The target is the histone acetyltransferase Rv0428c-like SH3 domain-containing protein from Actinomycetes, or possibly one domain of it.

Target sequence: MRITGSDVGRRVSVRRVLEVGPEGRPVFGDVVGELLSWTDGRLAVRRRDGAVVEVDERALVAGKTVPPPPARRGRRRGAGGDG

Starting antibody Fv, with VH and VL each numbered sequentially: VH: QVQLVQSGAEVKKPGASVKVSCKASGYTFTNYIIHWVRQAPGQGLEWMGRINLIFNTIKYAPRLQDRVTMTRDTSTSTVYMELSSLRSEDTAVYYCAREFVFTGLDYWGQGTTVTVSS VL: DVVMTQSPLSLPVTLGQPASISCKSSQSLFDSNIGNLLHWFQQRPGQSPRRLIYKASNRSSGVPDRFSGSGSGTDFTLKISRVEAEDVGVYYCMQSKQATPTFGQGTRLEIK

In silico complex, binder last:
Amino acid sequence: MRITGSDVGRRVSVRRVLEVGPEGRPVFGDVVGELLSWTDGRLAVRRRDGAVVEVDERALVAGKTVPPPPARRGRRRGAGGDG
Amino acid sequence: QVQLVQSGAEVKKPGASVKVSCKASGYTFTNYIIHWVRQAPGQGLEWMGRINLIFNTIKYAPRLQDRVTMTRDTSTSTVYMELSSLRSEDTAVYYCAREFVFTGLDYWGQGTTVTVSS
Amino acid sequence: DVVMTQSPLSLPVTLGQPASISCKSSQSLFDSNIGNLLHWFQQRPGQSPRRLIYKASNRSSGVPDRFSGSGSGTDFTLKISRVEAEDVGVYYCMQSKQATPTFGQGTRLEIK
């Protein structure tokens, strides 16, 4: 299942080209996070660590919505929870 | 073998619309981007827009965005370009061309001549 | 829009001699991950364009090794080491760095 602009606000996993090597061989990387926007041919995805990764849609080769992480139950670890 | 086969030549009057088809074969249609590029007689190449078949998104050239529509039919591996409110300066050869991942336009259709005359 | 300026616009060449075509862009075409998003096309008389070079210097499959591309950033060059009769046509550069791709005006190569 591929993502669309209607998936803004959902958690997504996208695979994009990071670089294109000799003879056109691509190197891929994945980013997982909240799809913040998809406008003017560009996606913005906010990762769990808060970093926003911008992706040219021409670099995308796959994408899907993913479920939220499982809800945490029980006690918190340390002062702030799970790391 | 990759092929992009376009519909035949068209003669139109000013104010009409034209719809050109581009049928793809020899590759996985939904893994690529298809561009449209036109060339007026004796002139250079002008980019009109693209349809990203991976994610079903479209970008139009700003100069043409009010008059151009690009669509696709996945069941026939065909993309379409429709240009409305035709003028004599729209007389050109119209090409579709394929792109994969920043490598430029690697395969081109044979071109479709559109002549707009009164 | 990124303006692509080719020179010369007309290039008469003697068979067997080298040819060189310049393409300059109004903005850098370099992407730190992808490289230079500049591509070269050849259009022979009466034919569709065909890709010669992608990403400034990578020769497309089936393109003779007498064709080479070089350059980076804003200044790019297509070279033909020894021009042959089948090289007659118009050569275009195209940038794909920006969301709206743009072409140079074309360079018409003719045999003297």
């Amino acid at each position: 299942m591929r993502i669309t602009g209607s998936d803004v606000g959902r958690r997504v996993s996208v695979r994009r080209v990071l670089e294109v090597g000799p003879e056109g061989r691509p190197v891929f990387g994945d980013v997982v996070g909240e799809l913040l926007s998809w406008t003017d041919g560009r996606l913005a995805v906010r990762r769990r660590d808060g970093a926003v990764v911008e992706v040219d849609e021409r670099a995308l080769v796959a994408g899907k919505t993913v479920p939220p992480p499982p809800a945490r139950r029980g006690r918190r670890r340390g002062a702030g929870g799970d790391g | 073998q990759v092929q992009l086969v376009q519909s035949g030549a068209e003669v139109k009057k000013p104010g009409a619309s034209v719809k050109v088809s581009c049928k793809a074969s020899g590759y996985t249609f939904t893994n690529y981007i298809i561009h449209w590029v036109r060339q007026a007689p004796g002139q250079g190449l002008e980019w009109m827009g693209r349809i990203n078949l991976i994610f079903n998104t479209i970008k139009y050239a700003p100069r043409l965005q009010d008059r151009v529509t690009m669509t696709r039919d996945t069941s026939t591996s065909t993309v379409y370009m429709e240009l409305s409110s035709l003028r004599s300066e729209d007389t050109a050869v119209y090409y579709c061309a394929r792109e994969f991942v920043f490598t430029g336009l690697d395969y081109w259709g044979q071109g479709t001549t559109v002549t707009v005359s009164s | 829009d990124v303006v692509m300026t080719q020179s010369p616009l007309s290039l008469p060449v003697t068979l067997g001699q080298p040819a060189s075509i310049s393409c300059k862009s109004s903005q850098s075409l370099f992407d730190s991950n992808i490289g230079n998003l500049l591509h070269w096309f050849q259009q022979r008389p009466g034919q569709s364009p065909r890709r010669l070079i992608y990403k400034a210097s990578n020769r497309s499959s089936g393109v003779p090794d007498r064709f080479s591309g070089s350059g980076s950033g804003t200044d790019f060059t297509l070279k033909i080491s020894r021009v042959e009769a089948e090289d007659v046509g118009v050569y275009y550069c195209m940038q794909s760095k920006q969301a709206t791709p743009t072409f140079g005006q074309g360079t018409r190569l003719e045999i003297k």

All structures and effects described here come from computation, and none has been measured experimentally.

## Step 1: VL Tyr54Asn

The framework residue VL Tyr54, which only grazes target Gly24, becomes asparagine. The variant is predicted to be about as good a binder as the starting design, which remains the incumbent, the best design so far. Asparagine finds no steady partner, and such a marginal contact probably costs little to lose.

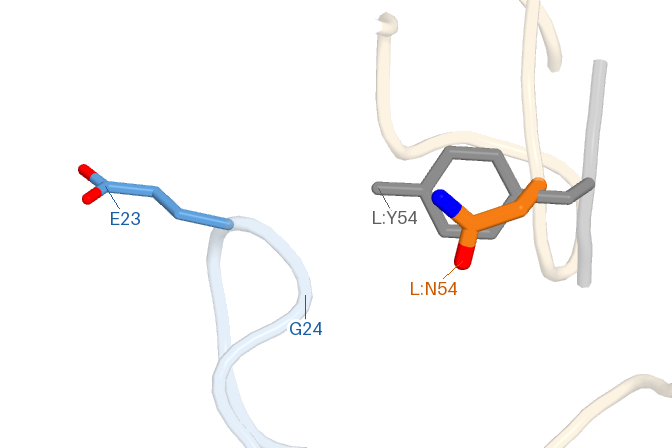
VL Tyr54Asn near target Glu23 and Gly24, with the old side chain gray, the new one orange and the target residues blue. Each close-up shows one of several predicted models, with close polar atoms joined by dashes; the text follows the consensus of the predictions, so the two can differ.

## Step 2: VL Ala99Gln

Glutamine replaces VL Ala99, a CDR-L3 residue with no stable target contact. The predicted effect on affinity is beneficial, and the variant becomes the incumbent. Glutamine rests against target Asp40 and hydrogen-bonds to target Asp56. Its longer side chain likely spans a gap that alanine cannot, offering an amide to an acidic patch.

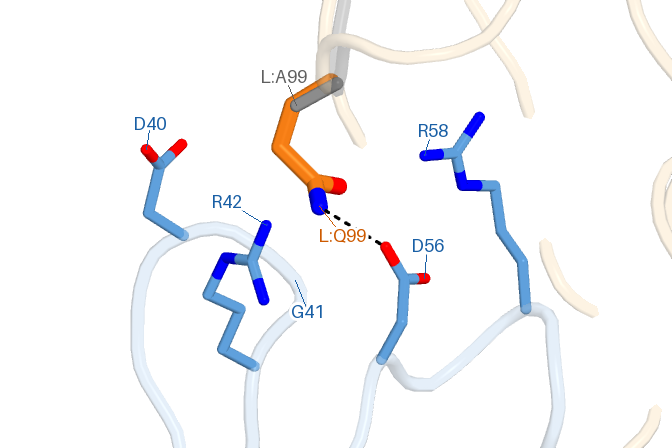
VL Ala99Gln with target Asp40, Gly41, Arg42, Asp56 and Arg58.

## Step 3: VH Asn31Gly

In CDR-H1, VH Asn31 hydrogen-bonds to target Arg2 and is replaced by glycine. The variant is expected to bind about as well, so the incumbent stays. The bond disappears, suggesting that it adds little, as often happens when water can satisfy the same groups.

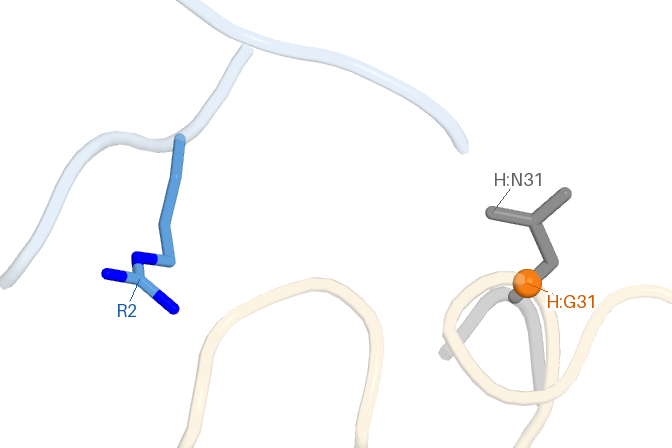
VH Asn31Gly beside target Arg2.

## Step 4: VH Thr57Ser

VH Thr57 in CDR-H2, hydrogen-bonded to target Glu57, becomes serine. This makes predicted binding weaker and is not kept. Serine preserves the bond, but two others go: VH Asn52 to target Glu57, and the VH Thr30 backbone to target Arg2. Threonine's methyl group may supply bulk that helps seat the loop.

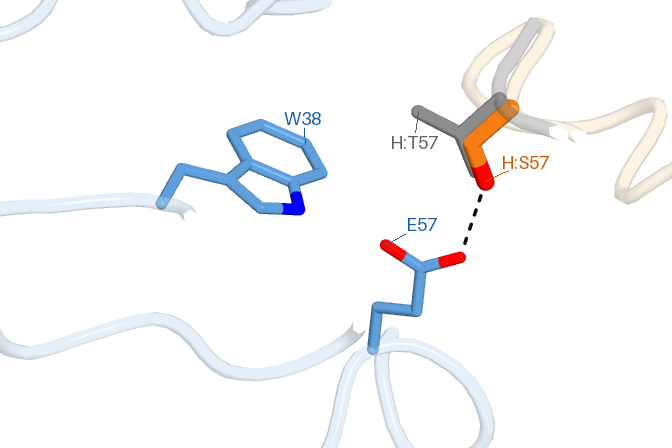
VH Thr57Ser with target Trp38 and Glu57.

## Step 5: VH Ile54Val and VL Ser96Met

Valine replaces VH Ile54, which lies against target Arg2 and hydrogen-bonds to it through its own backbone. Methionine replaces VL Ser96, whose backbone bonds to target Arg58. In the model, the pair leaves the antibody worse at binding, and both are dropped.

Methionine retains its backbone bond, while valine only brushes target Arg2 and Val61. The looser hold on Arg2 is a plausible cause, although neither replacement is tested alone.

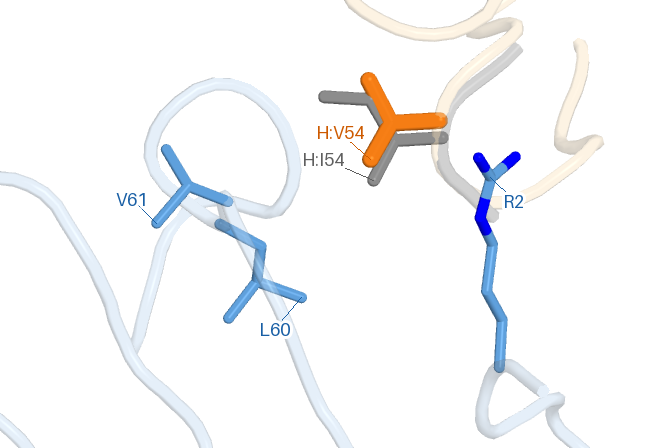
VH Ile54Val near target Arg2, Leu60 and Val61.

## Step 6: VH Arg50Glu

VH Arg50 in CDR-H2 presses against target Arg58 despite their shared positive charge, and glutamate reverses the charge on the antibody side. The variant is a far worse predicted binder than the incumbent and is discarded. It yields no reliable model of the complex, so contacts cannot explain the loss. Neighbouring like charges do not by themselves justify a charge reversal.

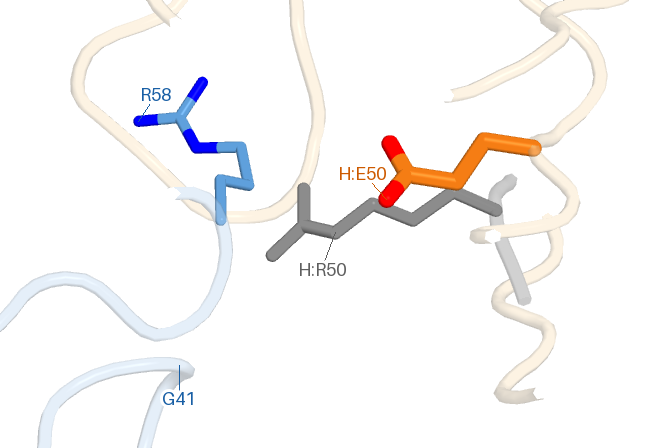
VH Arg50Glu with target Gly41 and Arg58.

## Step 7: VL Ile34Leu and VL Tyr54Glu

VL Ile34, in light contact with target Val17 and Leu18, becomes leucine. VL Tyr54, which in this incumbent hydrogen-bonds to the backbone of target Gly24, becomes glutamate. No appreciable effect on affinity is expected, and neither is kept. Leucine skims the same residues plus target Glu19, while glutamate has no steady contact. Both positions seem peripheral.

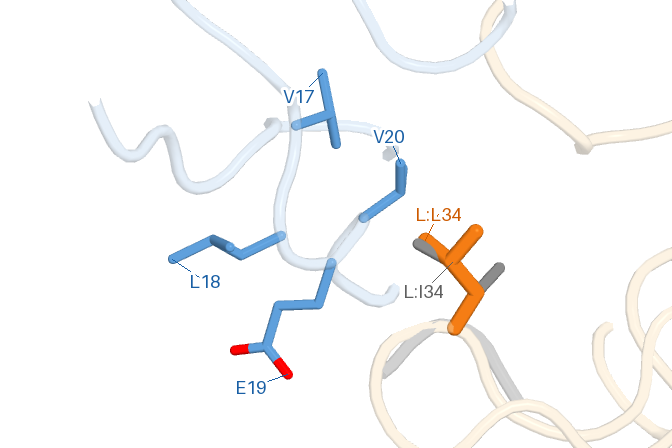
VL Ile34Leu alongside target Val17, Leu18, Glu19 and Val20.

## Step 8: VH Asn52His and VL Ser96Ile

Histidine replaces VH Asn52, which hydrogen-bonds to target Glu57, and isoleucine replaces VL Ser96, whose backbone bonds to target Arg58. The variant is predicted to bind better, and both replacements enter the incumbent.

Histidine bonds to the backbone of target Glu57 and Leu60, and isoleucine keeps the bond to Arg58. VH Arg50 gains a salt bridge with target Glu57 and VH Phe55 meets target Val61, though VH Thr30 loses its bond to target Arg2. A better-seated CDR-H2 may be responsible, but the credit belongs to the pair.

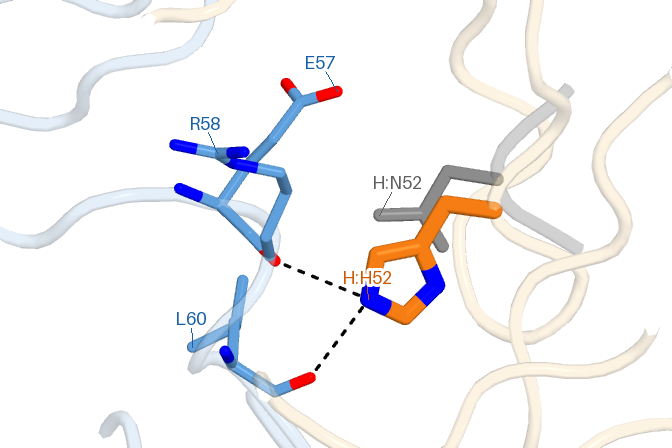
VH Asn52His with target Glu57, Arg58 and Leu60.

## Step 9: VH Ile54Leu and VL Asn33Met

VH Ile54, now resting on target Val61, becomes leucine, and VL Asn33, which scarcely reaches target Leu18 and Glu19, becomes methionine. Computed binding is essentially no different, so the incumbent stands. Leucine still meets Val61 and methionine settles against Leu18, but VH Phe55 loses its Val61 contact. Small gains and losses may cancel.

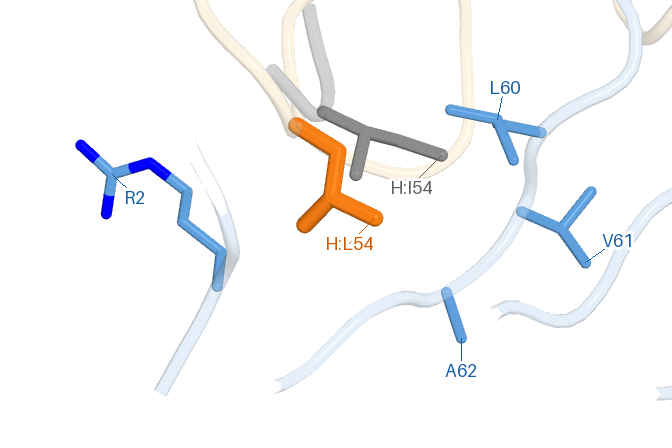
VH Ile54Leu near target Arg2, Leu60, Val61 and Ala62.

## Step 10: VL Asn58Gln

VL Asn58 in CDR-L2, at the edge of contact with target Pro22, is lengthened to glutamine. In the model, the antibody appears no better or worse at binding, and asparagine stays. Glutamine sits more fully against Pro22, but this outlying contact probably buries too little surface to matter.

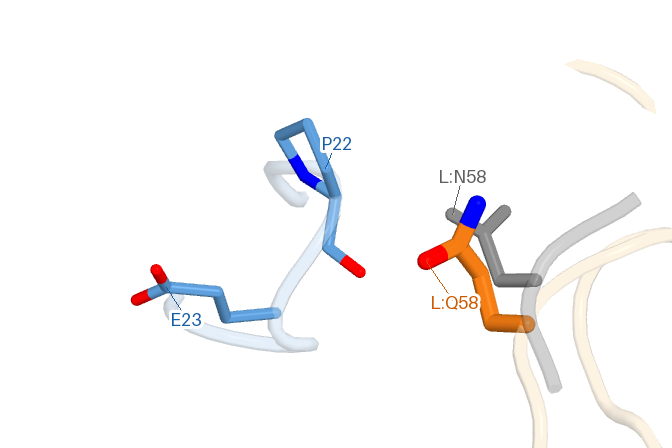
VL Asn58Gln beside target Pro22 and Glu23.

## Step 11: VH Thr57Leu

Leucine replaces VH Thr57, which now lies against target Trp38 and Glu57 and hydrogen-bonds to the latter. The variant is predicted to be a far better binder and takes over as incumbent.

Leucine gives up the hydrogen bond but touches both residues. VH His52 gains packing against target Arg58 and Leu60 while losing its bond to the Glu57 backbone. VH Phe100 reaches target Val20, and VH Phe55 leaves target Ile3 and Trp38. Since serine keeps the hydroxyl yet fares worse, this site likely rewards nonpolar bulk fitted against the tryptophan ring more than a hydrogen bond.

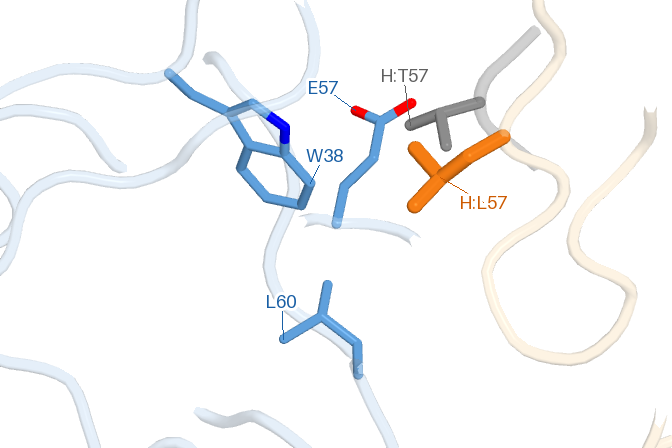
VH Thr57Leu with target Trp38, Glu57 and Leu60.

## Step 12: VH Phe55Asn

VH Phe55, whose ring covers target Arg2, Leu60, Val61 and Ala62, becomes asparagine. The predicted effect on affinity is severely detrimental, so phenylalanine stays.

Asparagine touches target Met1 and bonds to the backbone of target Glu57 and Leu60. Among other shifts, VH Ile33 parts from target Arg58 and VH His52 loses its bond to Leu60. New hydrogen bonds apparently cannot compensate for uncovering a largely hydrophobic patch.

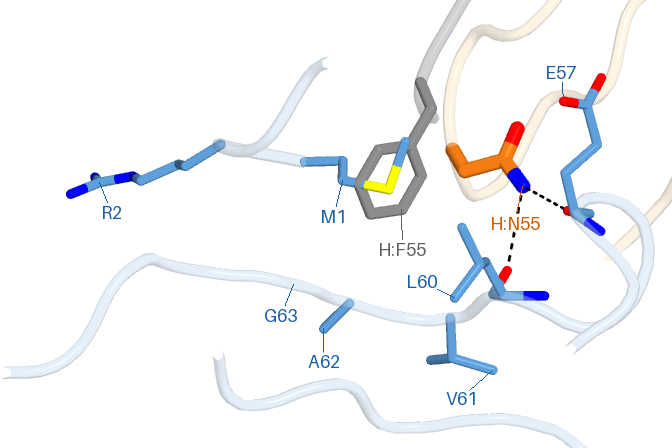
VH Phe55Asn among target Met1, Arg2, Glu57 and Leu60 through Gly63.

## Step 13: VH Arg50Lys

Lysine replaces VH Arg50, which forms a salt bridge with target Glu57 and lies against target Arg58. This makes modelled binding much weaker and is rejected. Lysine loses both interactions yet remains near the positive charge of Arg58. Together with the glutamate result, this suggests that the site needs arginine's flat guanidinium group, which can stack and hydrogen-bond at once.

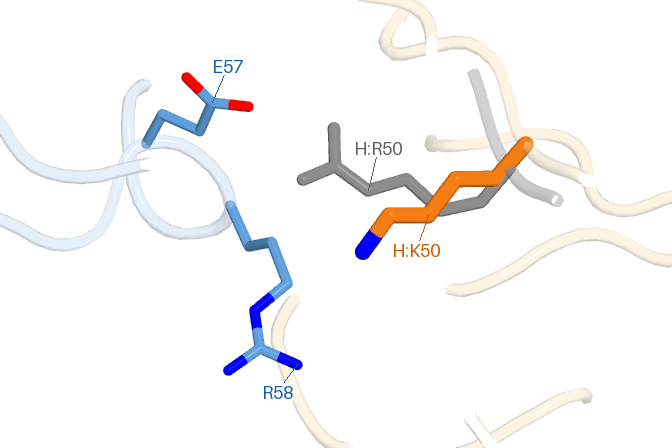
VH Arg50Lys with target Glu57 and Arg58.

## Step 14: VH Ile54Val and VH Leu57Tyr

VH Ile54, currently against target Arg2, becomes valine, and VH Leu57, against target Trp38 and Glu57, becomes tyrosine. The variant is predicted to bind far worse, leaving the incumbent in place.

Valine's backbone bonds to Arg2. Tyrosine keeps leucine's partners, adds target Leu60 and bonds to the backbone of target Ile3. However, VH Val101 loses target Arg58 and VL Ile34 loses target Glu19. The large ring may shift the whole fit, but valine also features in the predicted loss at step 5 and could share the blame.

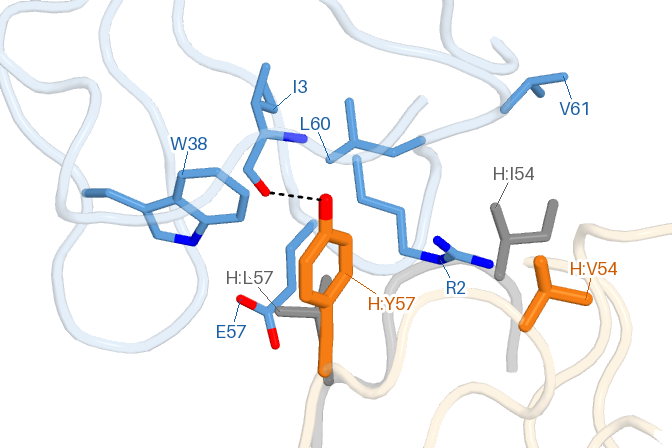
VH Leu57Tyr and VH Ile54Val with target Arg2, Ile3, Trp38, Glu57, Leu60 and Val61.

## Step 15: VH Val101Ala and VL Ile96Val

Alanine replaces VH Val101 in CDR-H3, which contacts target Val17, Arg58 and Ala59. Valine replaces VL Ile96, whose backbone bonds to Arg58. In the model, the pair leaves the antibody worse at binding and is set aside. The backbone bond survives, but alanine reaches only Val17. Lost CDR-H3 packing is a likely contributor, though the two effects cannot be separated.

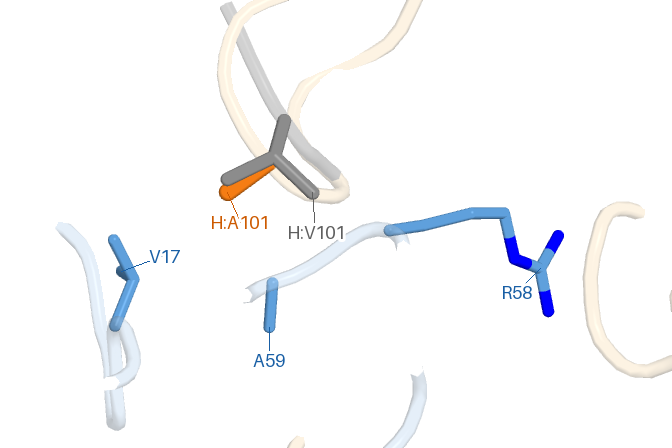
VH Val101Ala with target Val17, Arg58 and Ala59.

## Step 16: VH Phe100Leu and VL Ile96Asp

VH Phe100, lying on target Val20 and Pro26, becomes leucine, while VL Ile96, backbone-bonded to target Arg58, becomes aspartate. The variant is a worse predicted binder than the incumbent and is not adopted.

Leucine touches target Gly24 instead, and aspartate keeps the backbone bond without adding a salt bridge. As in step 15, VL Ile34 and VL Lys55 lose hold of target Glu19 and Val20, respectively, and VH His52 loses packing against target Leu60. Either the missing ring or the new charge could be responsible.

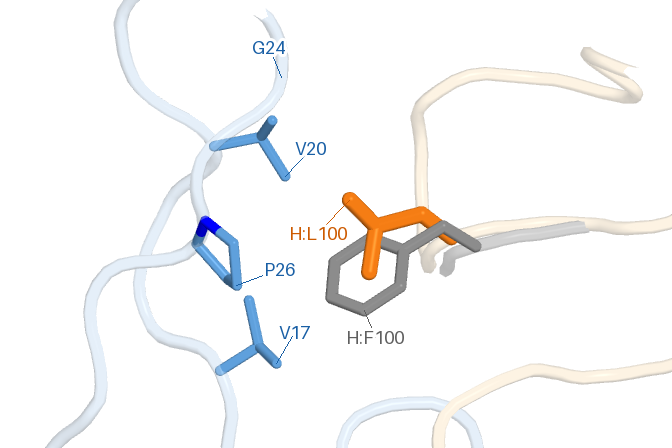
VH Phe100Leu near target Val17, Val20, Gly24 and Pro26.

## The resulting design

The best design overall carries VH Asn52His, VH Thr57Leu, VL Ser96Ile and VL Ala99Gln. It is predicted to bind far better than the start, with a confidently modelled interface.

Final sequence: VH: QVQLVQSGAEVKKPGASVKVSCKASGYTFTNYIIHWVRQAPGQGLEWMGRIHLIFNLIKYAPRLQDRVTMTRDTSTSTVYMELSSLRSEDTAVYYCAREFVFTGLDYWGQGTTVTVSS VL: DVVMTQSPLSLPVTLGQPASISCKSSQSLFDSNIGNLLHWFQQRPGQSPRRLIYKASNRSSGVPDRFSGSGSGTDFTLKISRVEAEDVGVYYCMQIKQQTPTFGQGTRLEIK

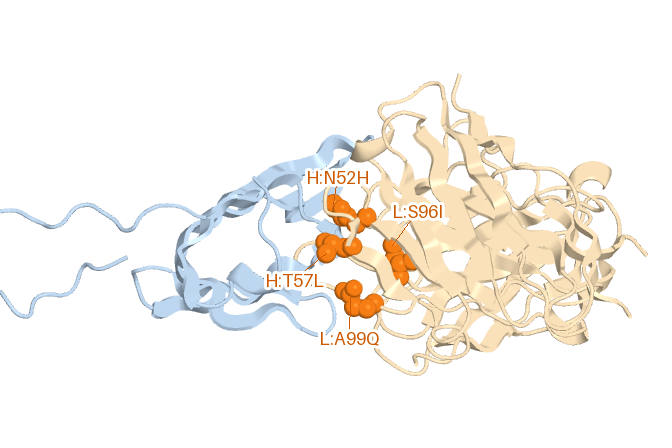
The final complex, with the target pale blue, the antibody pale orange and the side chains that differ from the start as orange spheres.

## What this target wants

The predictions favor a close fit of CDR-H2 around target Glu57 through Ala62. That means arginine at VH 50 to engage Glu57 and Arg58, phenylalanine at VH 55 over the hydrophobic patch, and a medium-sized aliphatic residue, leucine, at VH 57 against target Trp38. Histidine at VH 52, bonded to the target backbone, is favored together with isoleucine at VL 96.

In CDR-L3, the backbone of VL 96 through 98 holds target Arg58, and a glutamine amide at VL 99 reaches target Asp56. Paired replacements also support keeping nonpolar bulk at VH Phe100 and VH Val101.

The predictions argue against lysine or glutamate at VH 50, small polar residues at VH 55 or 57, and combining valine at VH 54 with tyrosine at VH 57. The replacements tried at VH 31 and VL 33, 34, 54 and 58 make little difference. At the centre of the interface, the models favor preserving snug packing over trading it for extra hydrogen bonds.